A phenylalanine, the first of two in a row on a β-strand, marks the site studied here on the S4 RNA-binding domain of tyrosine–tRNA ligase from Mesomycoplasma hyopneumoniae. The binder was a 126-residue nanobody. All the structures and outcomes below are computational predictions, and none was measured experimentally.

Target sequence: FNANQIIDLGIFKSKRELNEFISHKALEINGSKISNIGDITEELKDKSNLFLLRKGKKYFFIIELI

Starting nanobody: EVQLLESGGGLVQAGDSLRLSCAASGRTSSIYAMGWFRQAPGKEREFVAAISWSGGSTYYADSVKGRFTISRDNAKNTVYLQMNSLKPEDTAIYYCAASDIRYRLGEARVYEFPYWGQGTQVTVSS

Computed backbone of the complex, before any changes:
């Protein structure tokens, strides 16, 4: 599970939008603000089958790996 | 549209238990999940617990695992948050949220939470 899959899930419209949120520190995964796209892979690599994603201040997503 | 009404908040002592309720109304047949979030003074809103409608899977923030239990009553379109062993750091406004948006893509299921209640205050004194 990686950054491209987050785009494919429709949470972001494009890689450009994802990078914009990262550059403004407006993306959190499991409570950690993401500073670069490589941090996304690291956060997903060692986690269980569930992730909490926050996009900006008010959009929350639960991602469950089946 | 979905409307959410929280209840059960209050002032309690550390170590006490408290049970929150959230009743859903409106277009409740479209709900895929419901959950609880909280916001302490000066902090951003954080996830507490959620339960899915299909399969009844539950999800918890690490800070509440083993102390909080989310459950649902399908007949009443109501979810509950049983909060045991409360600590002063659990003090917050607790918000109910509901998801009518679920994506399934490959091995992932994603829930979005567009509906929110007004919040109920929980205060835990030491």
């Amino acid at each position: 599970f990686n950054a491209n899959q987050i785009i494919d899930l429709g949470i972001f419209k494009s890689k450009r939008e994802l990078n914009e949120f990262i550059s403004h520190k407006a993306l959190e995964i499991n409570g950690s603000k993401i500073s670069n796209i490589g941090d996304i892979t690291e956060e997903l690599k060692d986690k269980s089958n569930l992730f909490l994603l926050r996009k900006g201040k008010k959009y929350f997503f639960i991602i469950e790996l089946i | 549209e979905v409307q959410l009404l929280e209840s059960g908040g209050g002032l309690v002592q550390a170590g006490d238990s408290l049970r929150l309720s959230c009743a859903a109304s409106g277009r409740t047949s479209s709900i895929y999940a419901m959950g609880w979030f909280r916001q302490a003074p000066g902090k951003e809103r954080e996830f507490v617990a959620a339960i899915s409608w299909s399969g009844g899977s539950t999800y918890y923030a690490d800070s509440v695992k083993g102390r909080f239990t989310i459950s649902r009553d399908n007949a009443k379109n109501t979810v509950y948050l049983q909060m045991n062993s409360l600590k002063p750091e659990d003090t917050a406004i607790y918000y109910c949220a509901a998801s009518d948006i679920r994506y399934r893509l490959g091995e992932a299921r994603v829930y979005e939470f567009p509906y929110w209640g007004q919040g109920t205050q929980v205060t835990v004194s030491s």

Residues are numbered sequentially along each chain, not by an antibody scheme. At the start, the nanobody's CDR3 ran alongside that strand, with residues 107, 109 and 111 forming backbone hydrogen bonds to the target's Ile66, Glu64 and Ile62. Framework residues Phe37, Arg45 and Trp116 gathered around the target's Phe60. Each round mutated the parent sequence, meaning the best design so far, and was compared with it.

Round 1 tried Y59W+Y111F. In CDR2, Tyr59 lay against the target's Leu50 and hydrogen-bonded to its Glu64, while Tyr111 in CDR3 rested on the target's Ile62. The score did not separate this variant from the parent sequence, which was kept. Trp59 touched the same residues without the hydrogen bond, and Phe111 preserved the Ile62 contacts, suggesting that neither hydroxyl was essential at this stage.

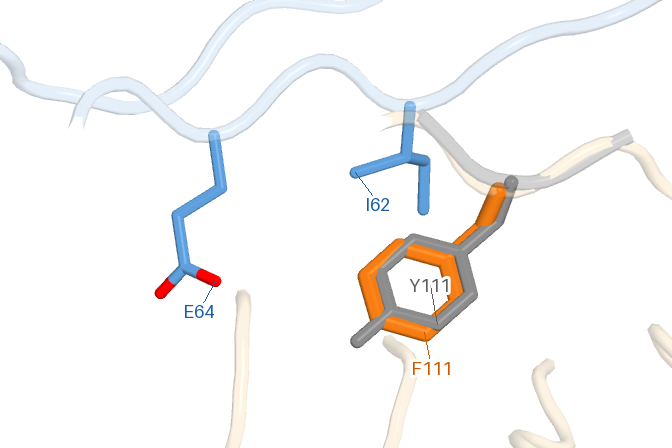
Y111F is shown near the target's Ile62 and Glu64, with the old side chain in gray, the new one in orange and target residues in blue. Only one of the repeated predictions is pictured each time, with dashes for its possible hydrogen bonds; the text goes by what most predictions agree on, which may be fewer bonds.

Round 2 replaced the same tyrosines with branched aliphatic residues, Y59I+Y111I. Predicted binding was about the same, and neither mutation was retained. Ile59 gave up the target's Glu64 and settled against Leu50, Phe51 and Ile62, while Ile111 kept its backbone pairing. New nonpolar contact may have offset the lost hydrogen bond.

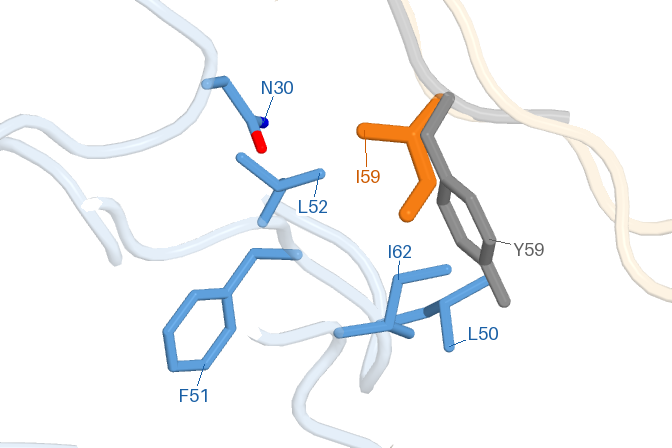
Y59I is shown among the target's Leu50, Phe51, Leu52 and Ile62, with the old binder laid onto the new pose.

Round 3 combined Y111F+E112Q, at CDR3 neighbors that touched the target's Ile62 and Phe61, respectively. The pair was level with the parent sequence by the score and was set aside. Phe111 kept its backbone bond but lost side-chain contact with Ile62. Gln112 still lay on Phe61, so that contact apparently needed no negative charge.

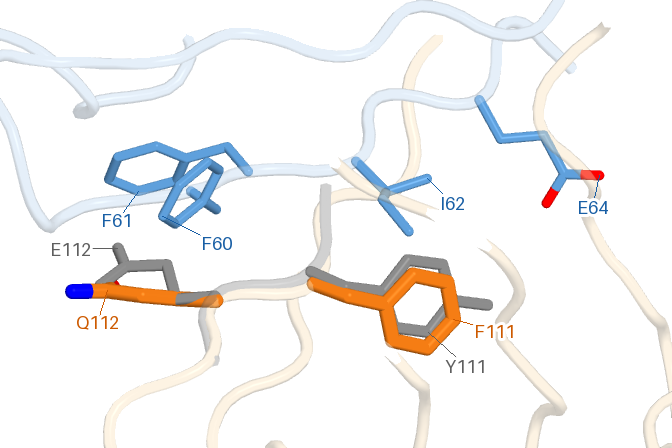
Y111F+E112Q is shown beside the target's Phe60, Phe61, Ile62 and Glu64.

Round 4 introduced R102L+F113L in CDR3. Arg102 had no stable partner on the target, and Phe113 leaned on the target's Ile62. The pair was predicted to improve binding and became the parent sequence. Leu113 kept Ile62 and added both side-chain contact and a backbone hydrogen bond with the target's Phe60, whereas Leu102 made no lasting contact. The smaller residue at 113 may have let the backbones approach, though the two mutations were not tested separately.

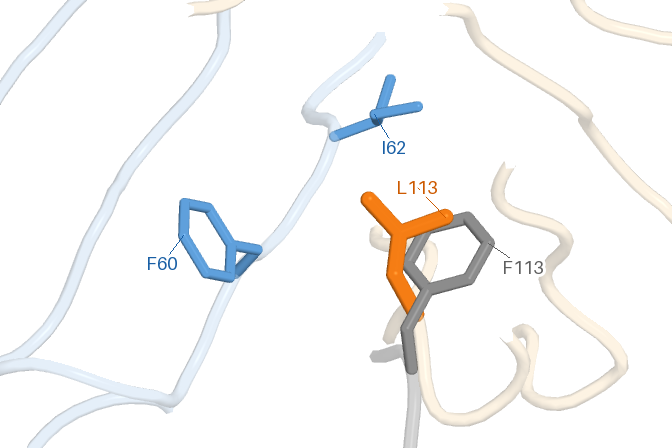
F113L is shown next to the target's Phe60 and Ile62.

Round 5 tested Y103S+Y111F. Tyr103 in CDR3 had no consistent contact, while Tyr111 now hydrogen-bonded to the target's Glu64 as well as holding Ile62. The variant was inferior by the score and was dropped. Ser103 gained a hydrogen bond to the backbone of the target's Leu9, but Phe111 could not bond to Glu64. The hydroxyl, dispensable earlier, may have mattered more once it had a partner.

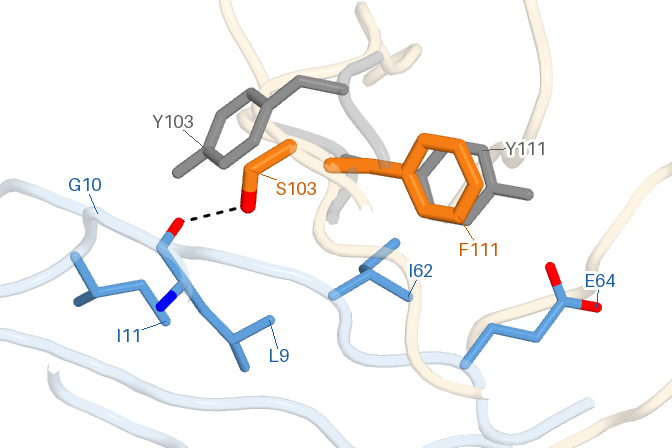
Y103S+Y111F is shown with the target's Leu9, Ile11, Ile62 and Glu64.

Round 6 brought Y59L+E107R. In the parent sequence, Tyr59 touched the target's Leu50 and hydrogen-bonded to Asn30, and Glu107 paired with Ile66 through its backbone. This design was expected to be a stronger binder, and both mutations were carried forward. Leu59 nestled among the target's Asn30, Leu50, Phe51 and Leu52, and Arg107 added a hydrogen bond to the Ile66 backbone. Broader nonpolar contact could have helped, as could replacing an acid near the target's C-terminal end.

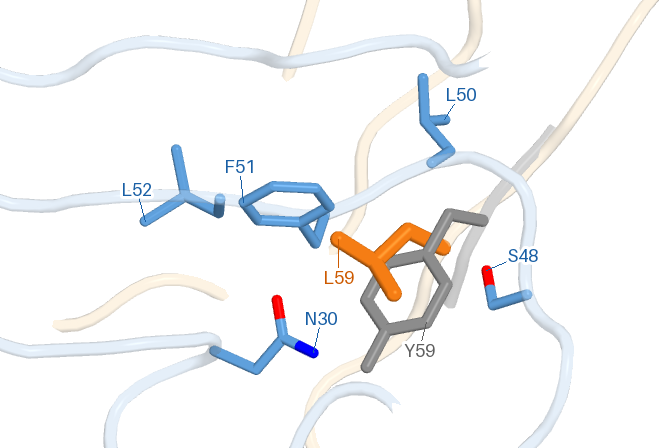
Y59L is shown among the target's Asn30, Leu50, Phe51 and Leu52.

Round 7 made L59Y+R109A. Leu59 occupied the patch just described, and Arg109 in CDR3 paired with the backbone of the target's Glu64 while lying along Ile66. The changes were predicted to impair binding, so the parent sequence stood. Tyr59 did not reach Phe51 or Leu52, and Ala109 kept the backbone bond but lost Ile66. Either loss of packing could account for the result.

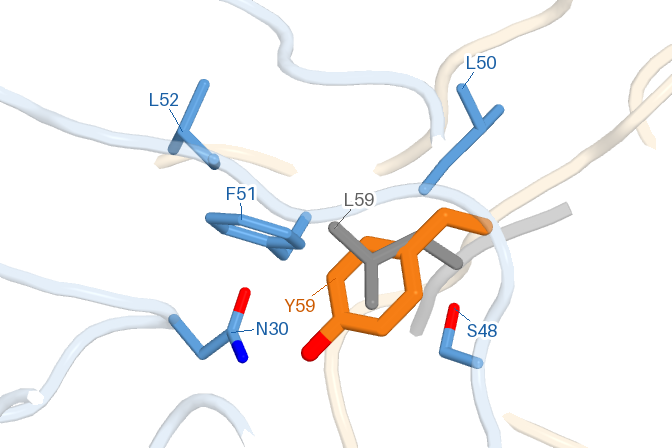
L59Y is shown with the target's Asn30, Leu50, Phe51 and Leu52.

Round 8 tried L59R+R107G, changing the leucine on the target's Leu50 patch and the arginine bonded to its Ile66. No clear change in binding was predicted, and the variant was not adopted. Arg59 formed a salt bridge with the target's Asp46 and a hydrogen bond to the Leu50 backbone. Gly107 kept only the backbone pairing with Ile66, so a gain at one position may have cancelled a loss at the other.

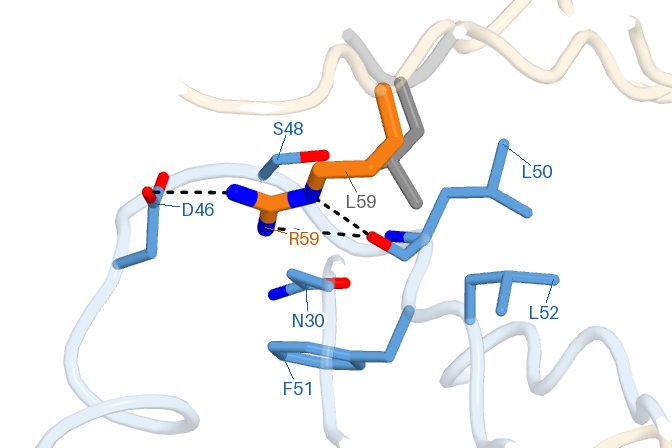
L59R is shown near the target's Asn30, Asp46, Leu50 and Phe51.

Round 9 applied V110L+L113P in CDR3. Val110 sat among the target's Leu9, Ile11, Phe61 and Ile63, and Leu113 spanned Phe60 and Ile62. By the score, the variant was far inferior, and it was discarded. Leu110 touched the same residues as valine had, while Pro113 lost Ile62. Proline lacks a backbone NH and may have distorted the paired segment, but crowding by Leu110 could not be excluded.

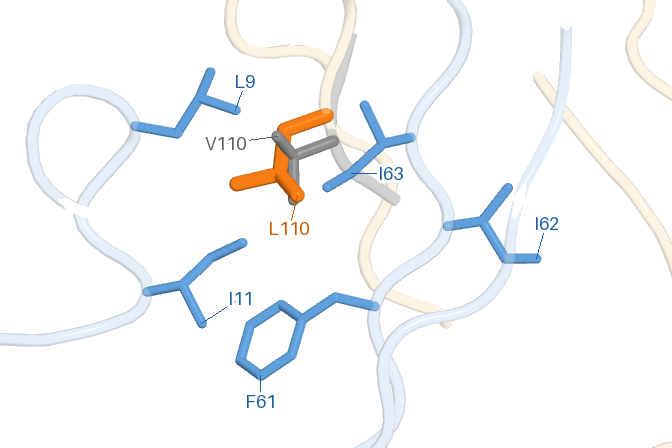
V110L is shown among the target's Leu9, Ile11, Phe61 and Ile63.

Round 10 made two conservative CDR2 changes, S54T+L59I. Ser54 only grazed the target's Glu64, and Leu59 covered Asn30 and Leu50 through Leu52. The expected binding strength hardly moved, leaving the parent sequence in place. Thr54 hydrogen-bonded to Glu64, and Ile59 kept the hydrophobic contacts but not Asn30. Such similar side chains seemed largely interchangeable here.

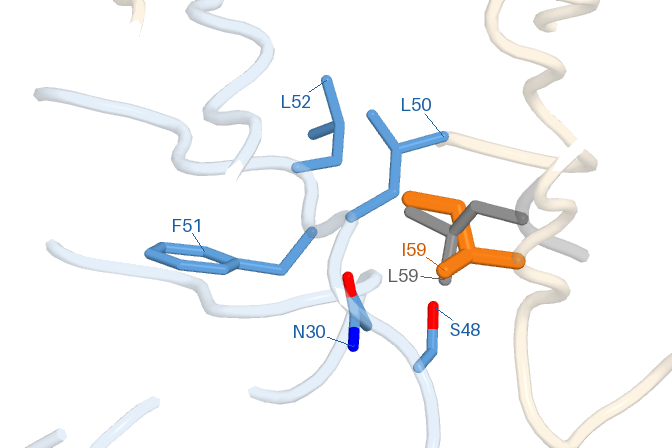
L59I is shown beside the target's Asn30, Leu50, Phe51 and Leu52.

Round 11 paired L59K+Y103S. Leu59 still lay on the target's Leu50 patch, and Tyr103 still lacked a steady partner. The result was superior by the score and became the parent sequence. Lys59 gave up Phe51 and Leu52 but stayed on Asn30 and Leu50 and formed a salt bridge with the target's Asp46. Ser103 again bonded to the backbone of the target's Leu9. Unlike in round 5, Tyr111 was intact, and unlike in round 8, Arg107 remained, which may explain why similar new bonds paid off here.

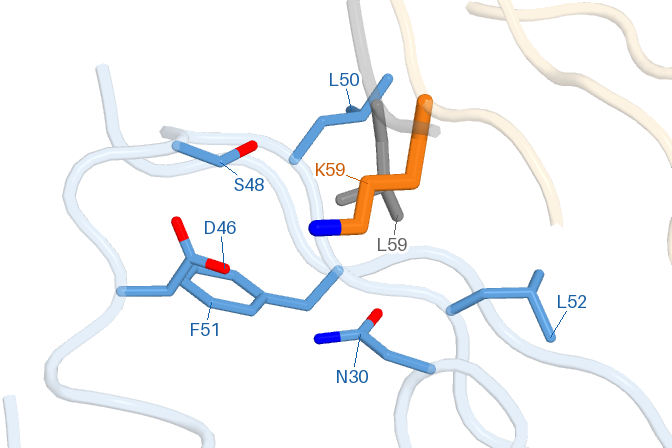
L59K is shown with the target's Asn30, Asp46, Leu50 and Leu52.

Round 12 examined S57N+L105M. Ser57 in CDR2 touched the target's Leu50 and hydrogen-bonded to Asn49, while Leu105 in CDR3 rested on the helical residues Gln5 and Leu9. Binding was predicted to be much as before, and neither mutation was kept. Asn57 bonded to the target's Glu64 instead of Asn49, and Met105 held Leu9 while exchanging Gln5 for Asp8. Both looked like even trades.

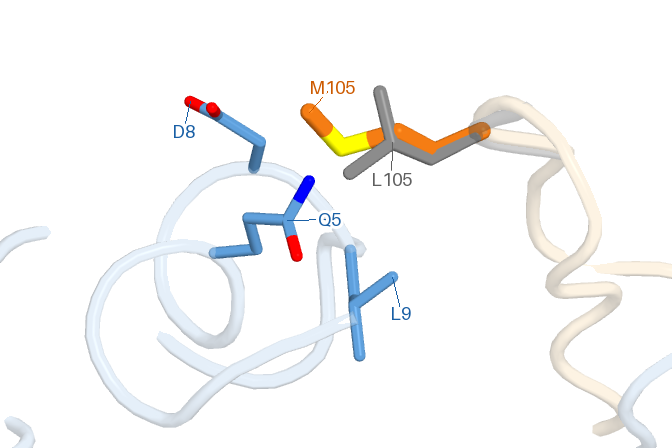
L105M is shown against the target's Gln5, Asp8 and Leu9.

Round 13 tested A108D+E112I in CDR3, where Ala108 touched the target's Phe1 and Glu112 lay across Phe61. A much weaker binder was expected, and the pair was rejected. Asp108 shifted to the target's Leu65 and bonded to the Ile66 backbone, while Arg107 lost its backbone pairing there. Ile112 merely brushed Phe60 and Phe61. A charge in alanine's nonpolar niche may have displaced the loop, although the loosened contact at 112 could also have contributed.

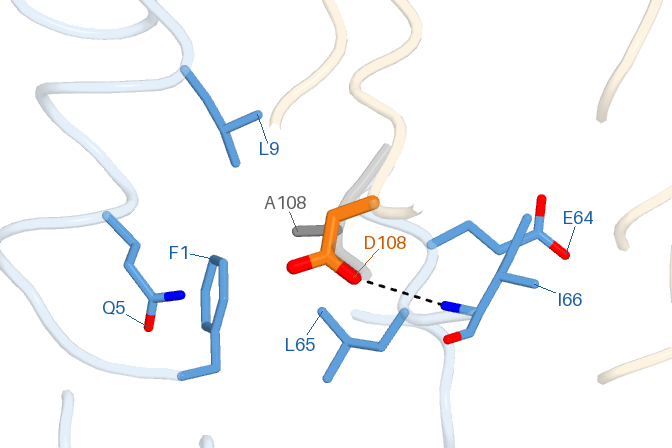
A108D is shown near the target's Phe1, Leu65 and Ile66.

Round 14 introduced S52H+Y111R. Ser52 in CDR2 touched the target's Leu50, Tyr111 lay on Ile62, and both hydrogen-bonded to Glu64. The mutations were predicted to impair binding severely and were not carried forward. His52 made only glancing contact, and Arg111 kept just its backbone bond, forming no salt bridge with Glu64. The framework's Glu44 also lost its salt bridge to the target's Arg54, suggesting that the disturbance spread beyond the mutated positions.

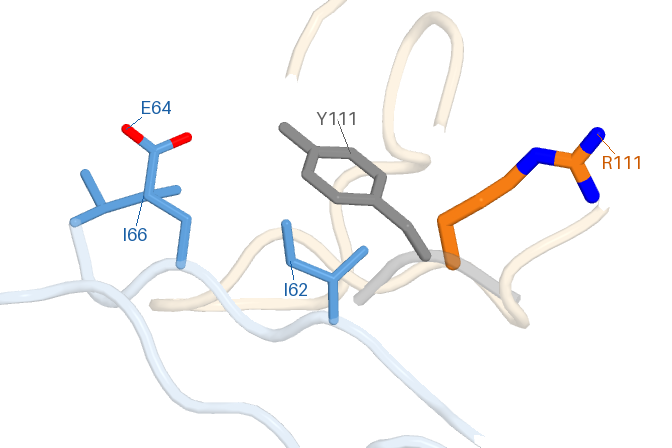
Y111R is shown beside the target's Ile62, Glu64 and Ile66.

Round 15 made S54R+L102N. In the parent sequence, the nanobody's Ser54 now hydrogen-bonded to the target's Glu64, and Leu102 had settled against Ile11 and Phe61. This variant proved inferior by the score and was dropped. The new arginine scarcely reached Glu64, Asn102 had no stable contact, and neighboring Ser103 lost its bond to the target's Leu9. A polar amide probably suited the greasy patch poorly, though the lost Glu64 bond may have mattered too.

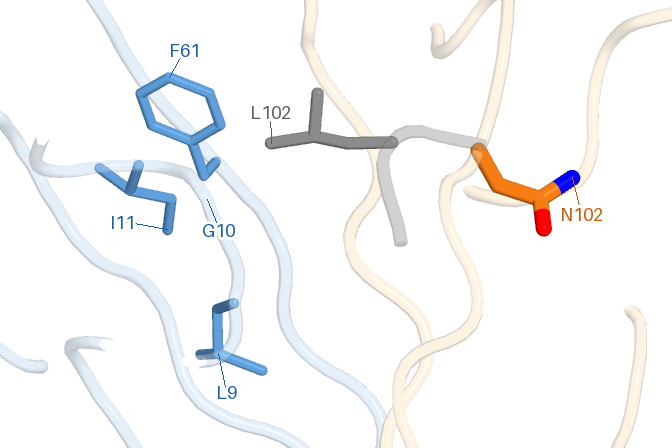
L102N is shown near the target's Leu9, Ile11 and Phe61.

Round 16 tried K59Y+L105T. Lys59 held the salt bridge to the target's Asp46, and Leu105 covered Gln5 and Leu9. Weaker binding was predicted, so the parent sequence was unchanged. Tyr59 touched the target's Asn30, Ser48 and Leu50 but could not replace the salt bridge, and the shorter Thr105 lost its hold on the helix. Both losses plausibly contributed.

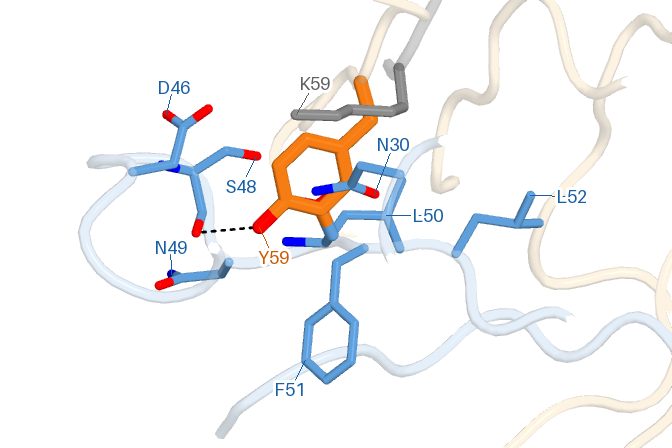
K59Y is shown with the target's Asn30, Asp46, Ser48 and Leu50.

Round 17 combined V110W+L113E. Val110 fitted against the target's Leu9 and Ile11, and Leu113 against Phe60 and Ile62. The variant was expected to be a far weaker binder and was discarded. The modelling could not place it reliably on the target, so no contacts explain the result. In general, a bulky ring in a valine-sized space and a carboxylate on a hydrophobic surface are both costly.

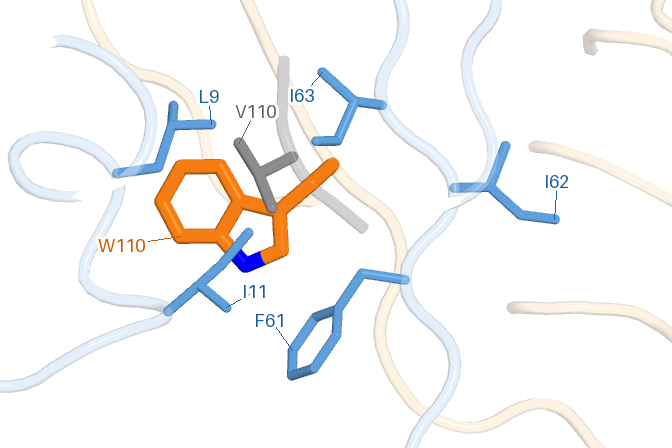
V110W is shown with the target's Leu9, Ile11, Phe61 and Ile63.

The best design overall came from round 11 and differed from the start by Y59K+R102L+Y103S+E107R+F113L. It was far superior to the starting nanobody by the score, although its predicted interface was only moderately confident.

Final nanobody: EVQLLESGGGLVQAGDSLRLSCAASGRTSSIYAMGWFRQAPGKEREFVAAISWSGGSTKYADSVKGRFTISRDNAKNTVYLQMNSLKPEDTAIYYCAASDILSRLGRARVYELPYWGQGTQVTVSS

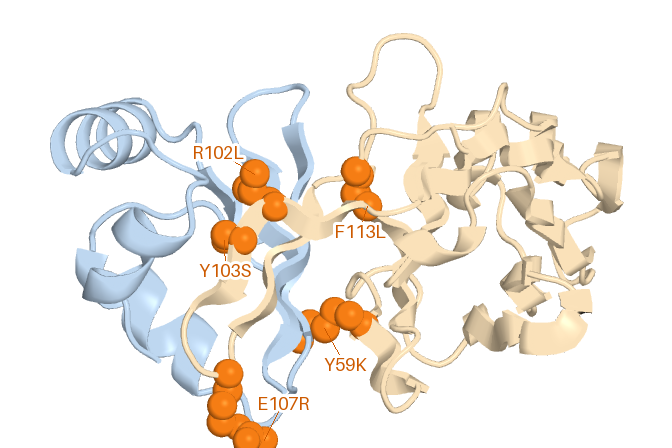
The final complex is shown with the target in pale blue, the binder in pale orange and the side chains that differ from the start as orange spheres.

For this target, the predictions favored a CDR3 whose backbone pairs with Ile62, Glu64 and Ile66, flanked by modestly sized nonpolar side chains. In the binder, that meant leucine at 113 over the target's Phe60 and Ile62, valine at 110 and leucine at 102 by its Ile11, leucine or methionine at 105 on its Leu9, and alanine at 108 by its Phe1. Framework aromatics at 37 and 116 helped cover the target's Phe60.

Around this core, the models favored well-placed polar groups: hydroxyls at binder positions 52, 54 and 111 for the target's Glu64, serine at 103 and arginine at 107 for the backbones of its Leu9 and Ile66, and glutamate at 44 for its Arg54. Binder position 59 was tolerant, with the best design using a lysine that lay on the target's Leu50 and reached Asp46.

The predictions disfavored variants with proline or glutamate at binder position 113, larger residues at 110, aspartate at 108, polar residues at 102 or 105, or bulky substitutes for the hydroxyls around the target's Glu64. Because every mutation came with a partner, these preferences are best supported as combinations.